Q: The target is a START-like domain-containing protein from Bacteroidota.

Target sequence: MPQQMKQFELEYVLQASQKVIFDRLSNPSGLSEWFADDVNQKGKVYTFIWDGSEQQAELITKKDNRLIRFHWLDSEDEDSYFEFKIEIDALTNDLSLIITDFADEDEIEESIELWDTQIAELKHVLGI

Starting minibinder: QSAEARRLLARAEEAQRLFREYAPHFSARERRYFYVRLFRPSSDDQIRRAAQKMERLVERIRQ

Co-folded model of the target and the binder:
Amino acid sequence: MPQQMKQFELEYVLQASQKVIFDRLSNPSGLSEWFADDVNQKGKVYTFIWDGSEQQAELITKKDNRLIRFHWLDSEDEDSYFEFKIEIDALTNDLSLIITDFADEDEIEESIELWDTQIAELKHVLGI
Amino acid sequence: QSAEARRLLARAEEAQRLFREYAPHFSARERRYFYVRLFRPSSDDQIRRAAQKMERLVERIRQ
């Protein structure tokens, strides 16, 4: 059967400035603070290192301080991606981090728990 | 108990070793999952589930 993942979306309200948050979502050094042990970038290719294991993603779209989208190069679903987007509520000025990701349907709950854990680490690193 | 805690620790350490041995067979999402659950602070239940998942994936790879 063709490998086809399901798209899902998460929202996290964060109490930090847009630029501070986006740096940690887009800059290799910023991503290394919470998302992976180390992150390197050459051109459009980001290399994420987890306990010595390397994994590459292609930068698909970047809109400064607003959005960054990646595609895991090993994914069997060519249309899959993970994306960080920042939204500011016009009435409250609350900053929301919107995460879009893809997973097999039976792994979505696990993926949500994983994002919860990692966003908790991002908050810890930022002191929020 | 102490005995159960030691068994879980041993199981987790074996899962870490298996991660390092079999990492080239894992997807990006699997590598990220195992890293977060086995190499960063996690609850006993999270560690147990991750170790179980590692064991199942390795068994399938060995077939």

All structures and changes in binding here are computed, not measured.

The first mutant swaps binder Phe19 to Met and Tyr33 to Glu. Phe19 rests on target Ser53, and Tyr33 on target Glu110 and Leu114. What happens?

A: It scores below the starting design, which remains the incumbent. Met19 only grazes Ser53, and Glu33 brings a negative charge near Glu110. Lost packing and repulsion probably both contribute.

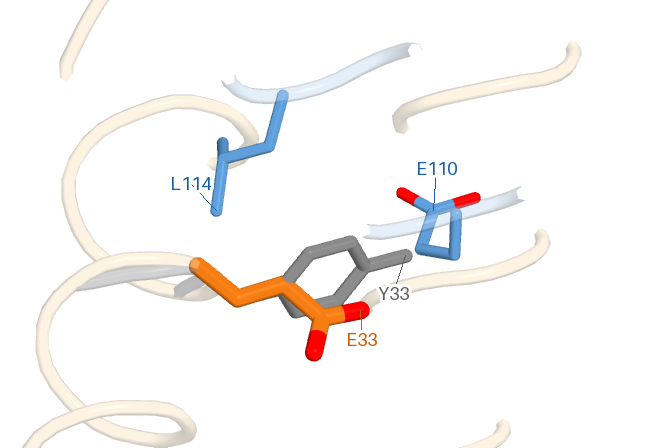
Tyr33 to Glu beside Glu110 and Leu114, with the old side chain gray, the new one orange and target residues blue. Here and below, any dashes link polar atoms that lie close in one sampled model; the text counts only contacts that most of the models share.

Q: What about Tyr33 to Met with Val36 to Ala? Val36, in the binder's second helix, lies against target Leu114, Thr117 and Gln118.

A: A predicted loss. Met33 hardly reaches the tyrosine's partners, and Ala36 just brushes Leu114, suggesting that this stretch of target helix needs fuller coverage.

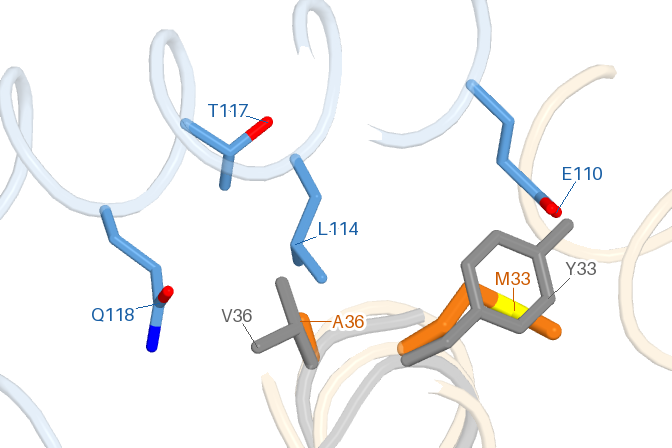
Val36 to Ala and Tyr33 to Met, with target Glu110, Leu114, Thr117 and Gln118.

Q: And Phe19 to Met with Arg29 to Leu? Arg29 skims target Phe102, Ala103, Glu107 and Ser111.

A: This is predicted to bind worse. Neither replacement makes firm contact, and binder Tyr33 slips off target Leu114, so packing seems to be given up for nothing.

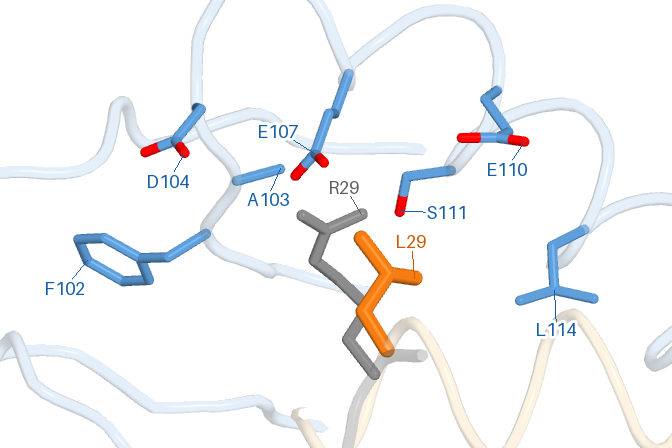
Arg29 to Leu near target Phe102, Glu107, Ser111 and Leu114.

Q: Suppose Phe26 and Phe39 both go to Tyr? Phe26, in a binder loop, lightly touches target Gln55 and Asp74, while Phe39 leans on target Asp51.

A: The pair is expected to hurt. Tyr26 stays marginal, Tyr39 adds a hydrogen bond to Asp51, and binder Phe19 loses its packing on target Ser53. The contacts give no clear explanation.

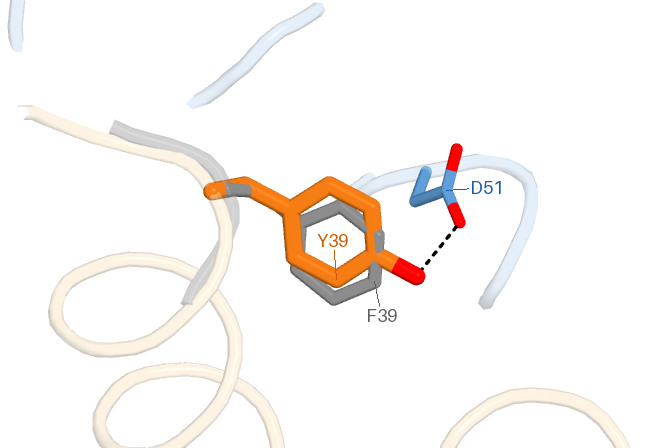
Phe39 to Tyr beside target Asp51.

Q: How about Arg29 to Lys with Arg37 to Asn? Binder Arg37 hydrogen-bonds to target Thr117.

A: It scores below the incumbent. Lys29 remains loosely engaged, and the short Asn37 drops the hydrogen bond. Binder Arg20 also loses its salt bridge to target Asp51, so the cost may be spread out.

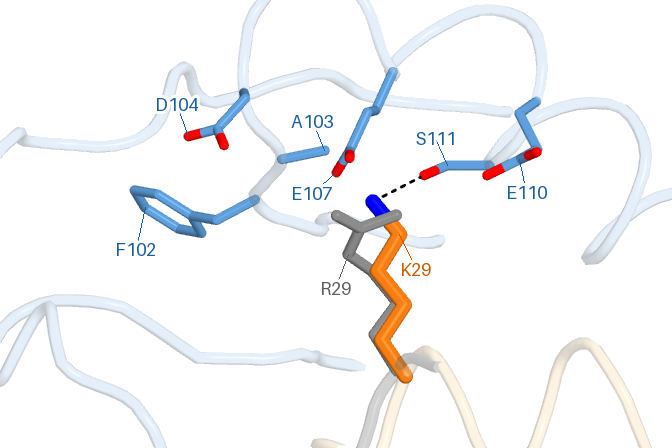
Arg29 to Lys near target Phe102, Ala103 and Ser111.

Q: What of Arg29 to Trp with Tyr35 to Lys? Binder Tyr35 lies on target Trp50 and Asp37, hydrogen-bonding to the aspartate.

A: A large predicted loss. The binder cannot be placed reliably, so its new contacts are unknown. Removing the ring beside Trp50 could matter, as could tryptophan's bulk.

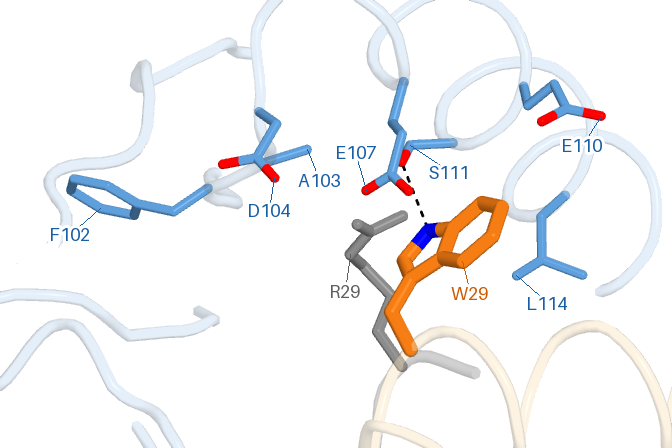
Arg29 to Trp, with target residues including Phe102, Glu110 and Leu114.

Q: And Arg32 to Val with Arg37 to Thr? Arg32 nestles among target Phe35, Trp50, Leu114 and Trp115, and hydrogen-bonds to Gln118.

A: This is predicted to bind far worse. Val32 keeps only Trp50, and Thr37 has no lasting partner. Arginine's long chain and charged tip probably suit that aromatic pocket, which valine is too short to fill.

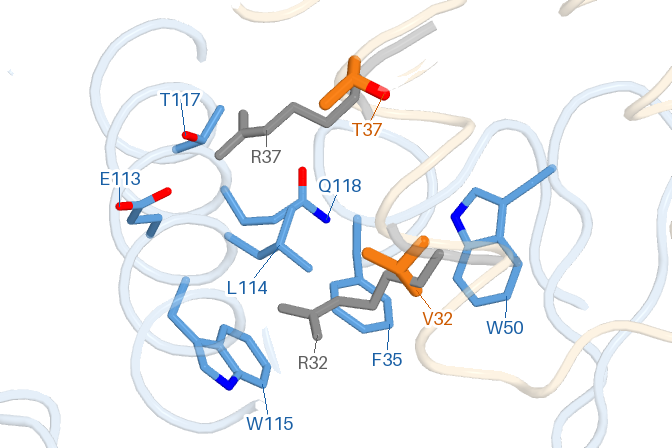
Arg32 to Val and Arg37 to Thr, with target Phe35, Trp50, Trp115, Thr117 and Gln118.

Q: What if Tyr33, on target Glu110 and Leu114, goes to His, and Phe39, on target Asp51, goes to Ser?

A: It scores about level, and the incumbent stays. His33 hydrogen-bonds to Glu110 and Ser39 to Asp51. Polar contacts with these acids may offset the reduced bulk.

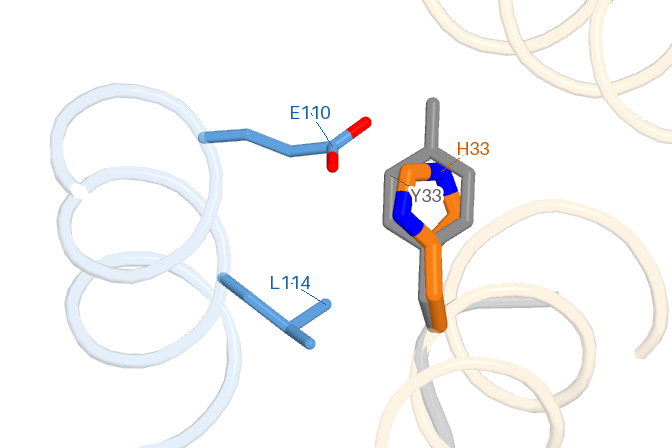
Tyr33 to His beside target Glu110 and Leu114.

Q: How about Tyr35 to Phe with Lys53 to Ile? Tyr35 hydrogen-bonds to target Asp37, and Lys53, in the binder's third helix, forms salt bridges with target Glu107 and Glu110.

A: The mutant scores far below the incumbent, with no trustworthy binding arrangement. Both swaps remove groups that pair with target acids, and either could be responsible.

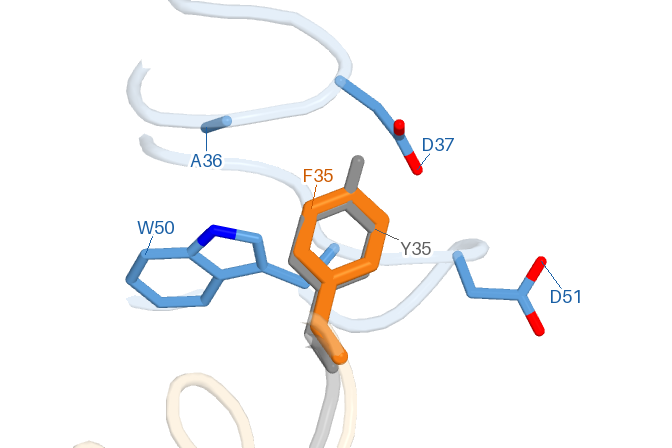
Tyr35 to Phe near target Ala36, Asp37, Trp50 and Asp51.

Q: What about Phe19 to Tyr with Arg37 to Phe? The old residues touch target Ser53 and Thr117, respectively.

A: A predicted gain, making this the new incumbent. Tyr19 hydrogen-bonds to target Ser53 and the Trp50 backbone, while Phe37 spreads across target Glu113, Leu114 and Thr117. The added hydroxyl and broader packing could each help, despite binder Arg20 losing its salt bridge.

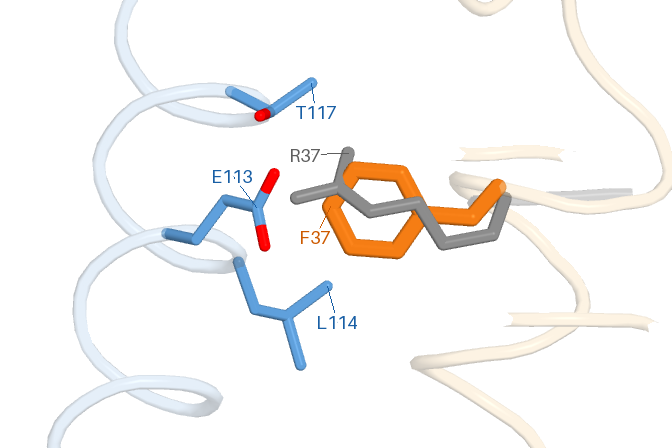
Arg37 to Phe against target Glu113, Leu114 and Thr117.

Q: On that background, what about Phe39 to Trp and Arg40 to Met? Phe39 touches target Asp51, and Arg40, in a loop, now pairs with target Asp37 and Asp51.

A: Predicted binding is essentially unchanged, so neither is kept. Trp39 still rests on Asp51, and Met40 settles against target Glu121. Binder Arg20 regains its bridge to Asp51, perhaps compensating for those lost.

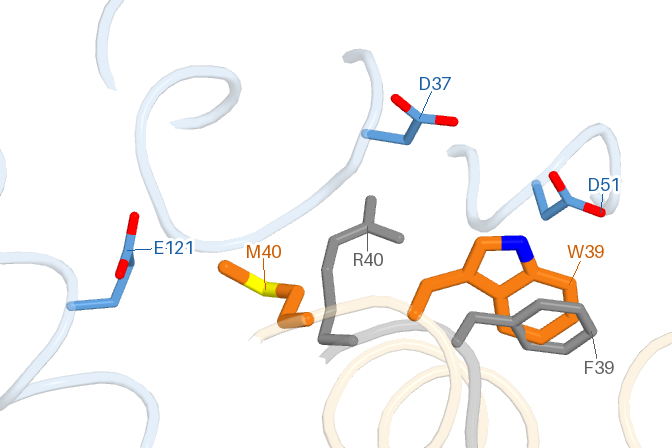
Arg40 to Met and Phe39 to Trp, with target Asp37, Asp51 and Glu121.

Q: And Arg31 to Gln alone? Arg31 contacts target Trp50 and Ser53, and hydrogen-bonds to Gln55 and the Glu54 backbone.

A: The swap is expected to help and joins the incumbent. Gln31 lies against Trp50 and Gln55 without those hydrogen bonds. However, the binder's Phe26 backbone now bonds to Gln55, Tyr35 to target Asp37 and Arg20 to target Asp51. The shorter side chain may let its neighbours seat better.

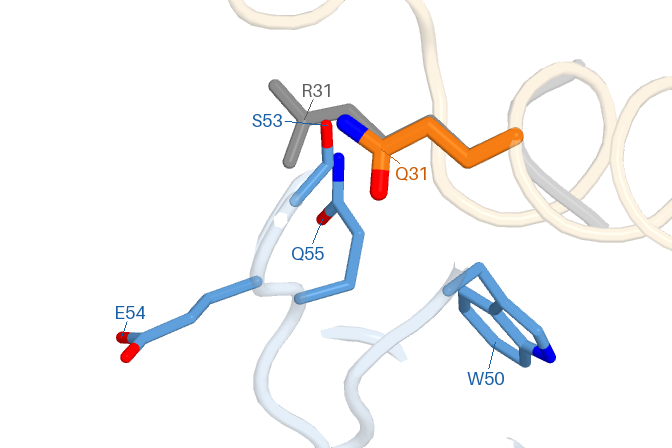
Arg31 to Gln beside target Trp50, Ser53, Glu54 and Gln55.

Q: What of Arg29 to Tyr with Ser42 to Ala? Arg29 now touches target Ala103 and hydrogen-bonds to the Phe102 backbone, while Ser42, in a loop, has no regular partner.

A: It scores above the incumbent, and both swaps are carried forward. Tyr29 covers target Glu110, Ser111 and Leu114 and hydrogen-bonds to Glu110, while Ala42 stays out of contact. A ring with a polar tip plausibly suits this partly greasy, partly acidic patch, though its effect isn't isolated.

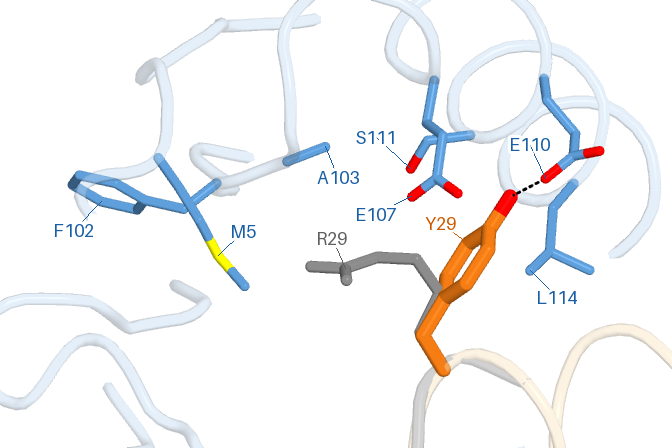
Arg29 to Tyr near target Phe102, Ala103, Glu110, Ser111 and Leu114.

Q: And Phe26 to Met? Phe26 bonds to target Gln55 through its backbone.

A: No real change is predicted, and Phe26 stays. Met26 keeps the same bond, which presumably depends little on the side chain.

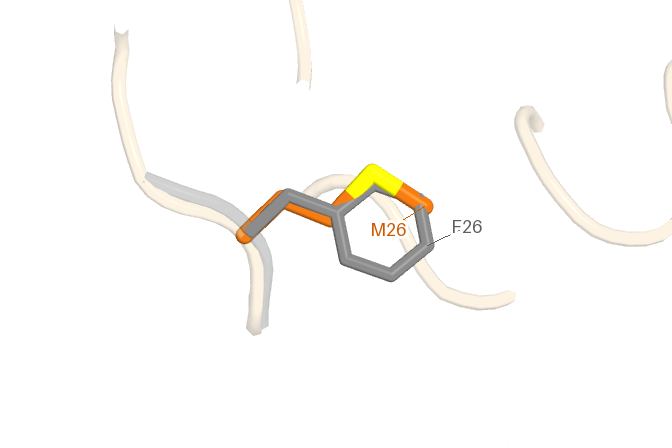
Phe26 to Met, with no target residue close enough to draw.

Q: What about Tyr19 to Thr with Ala28 to Leu? Tyr19 rests on target Trp50 and Ser53 and bonds to the Trp50 backbone, while Ala28 sits against target Gln55 and Trp72.

A: They are expected to hurt badly. Thr19 falls out of contact. Leu28 keeps alanine's partners, but binder Phe26 loses its bond to Gln55. Lost reach at 19 and crowding at 28 are both plausible.

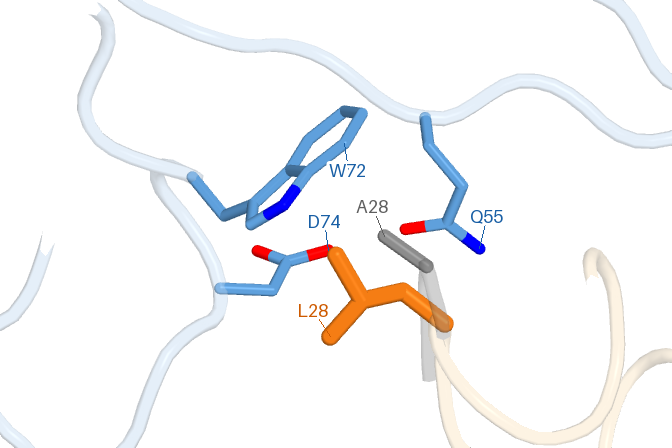
Ala28 to Leu near target Gln55, Trp72 and Asp74.

Q: Suppose Tyr19, on target Trp50 and Ser53, goes to His, and Phe37, on target Glu113, Leu114 and Thr117, goes to Met?

A: The result is a predicted loss. His19 merely grazes target Asp51, and Met37 misses Thr117. Neither seems to span what the larger ring did.

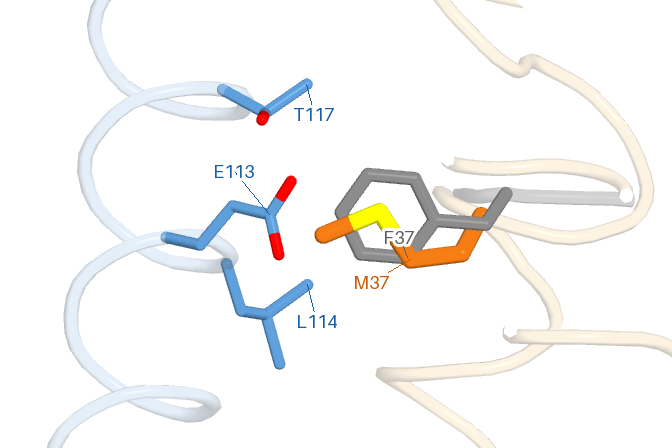
Phe37 to Met against target Glu113, Leu114 and Thr117.

Q: How about Ala23 to Pro with Arg40 to Lys? Ala23 brushes target Ser53, and Arg40 now forms a salt bridge with target Glu121.

A: This is predicted to bind worse. Pro23 still brushes Ser53, and Lys40 finds no stable partner. Proline may strain the binder's first helix. The lost bridge could also count, although the mutant with Met40 held level without one.

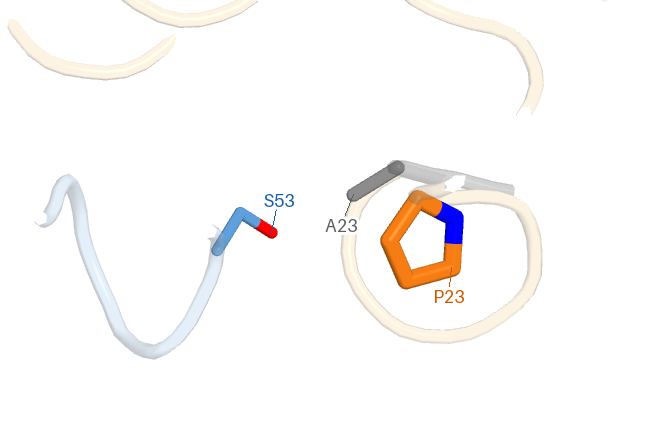
Ala23 to Pro beside target Ser53.

Q: And Tyr33 to Ala with Phe37 to Ile? Both rings lie on target Leu114, with Tyr33 also on Glu110 and Phe37 on Glu113 and Thr117.

A: It scores far below the incumbent. Ala33 scarcely reaches Leu114, Ile37 loses steady contact, and binder Tyr29 lets go of Glu110. The three rings may support one another along the target helix.

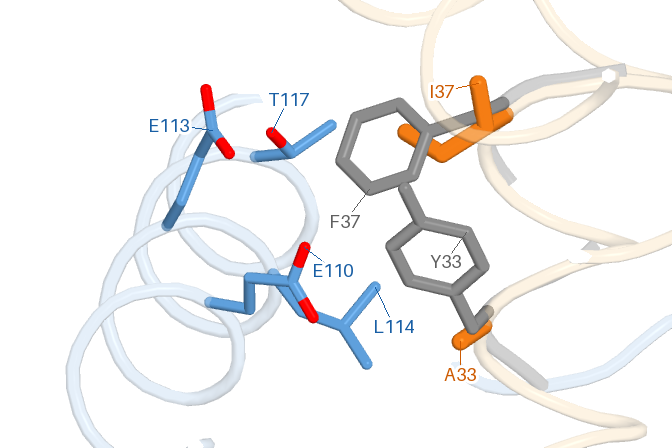
Phe37 to Ile and Tyr33 to Ala, with target Glu110, Glu113, Leu114 and Thr117.

Q: Which design comes out best?

A: The one carrying Phe19 to Tyr, Arg29 to Tyr, Arg31 to Gln, Arg37 to Phe and Ser42 to Ala. It is predicted to bind far better than the start, with a confidently modelled interface.

Final sequence: QSAEARRLLARAEEAQRLYREYAPHFSAYEQRYFYVFLFRPASDDQIRRAAQKMERLVERIRQ

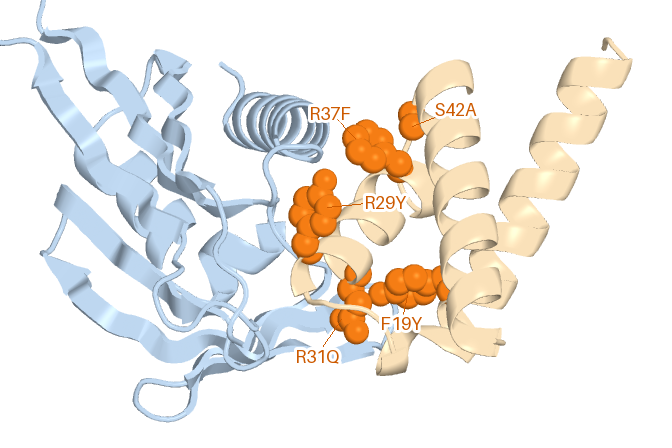
The final complex, with the target pale blue, the binder pale orange and side chains that differ from the start as orange spheres.

Q: What does this target want from a binder?

A: The predictions favor an interface centred on the binder's second helix. Tyr29, Tyr33, Val36 and Phe37 cover the target helix around Leu114, with Tyr29's hydroxyl meeting Glu110. The long Arg32 reaches among target Phe35, Trp50 and Trp115. Binder Tyr19, Gln31 and Tyr35 surround Trp50, beside a small Ala28. Around the edge, binder Arg20, Arg40, Arg49 and Lys53 pair with target Asp51, Glu121, Glu113 and Glu110, respectively.

Binder positions 26 and 39 appear more tolerant, though tyrosine at both scores lower. The predictions discourage an acid near target Glu110, short side chains at binder 19, 32, 36 or 37, and removing the polar groups of Tyr35 and Lys53 together. Most of these lessons come from paired swaps, so individual contributions remain uncertain.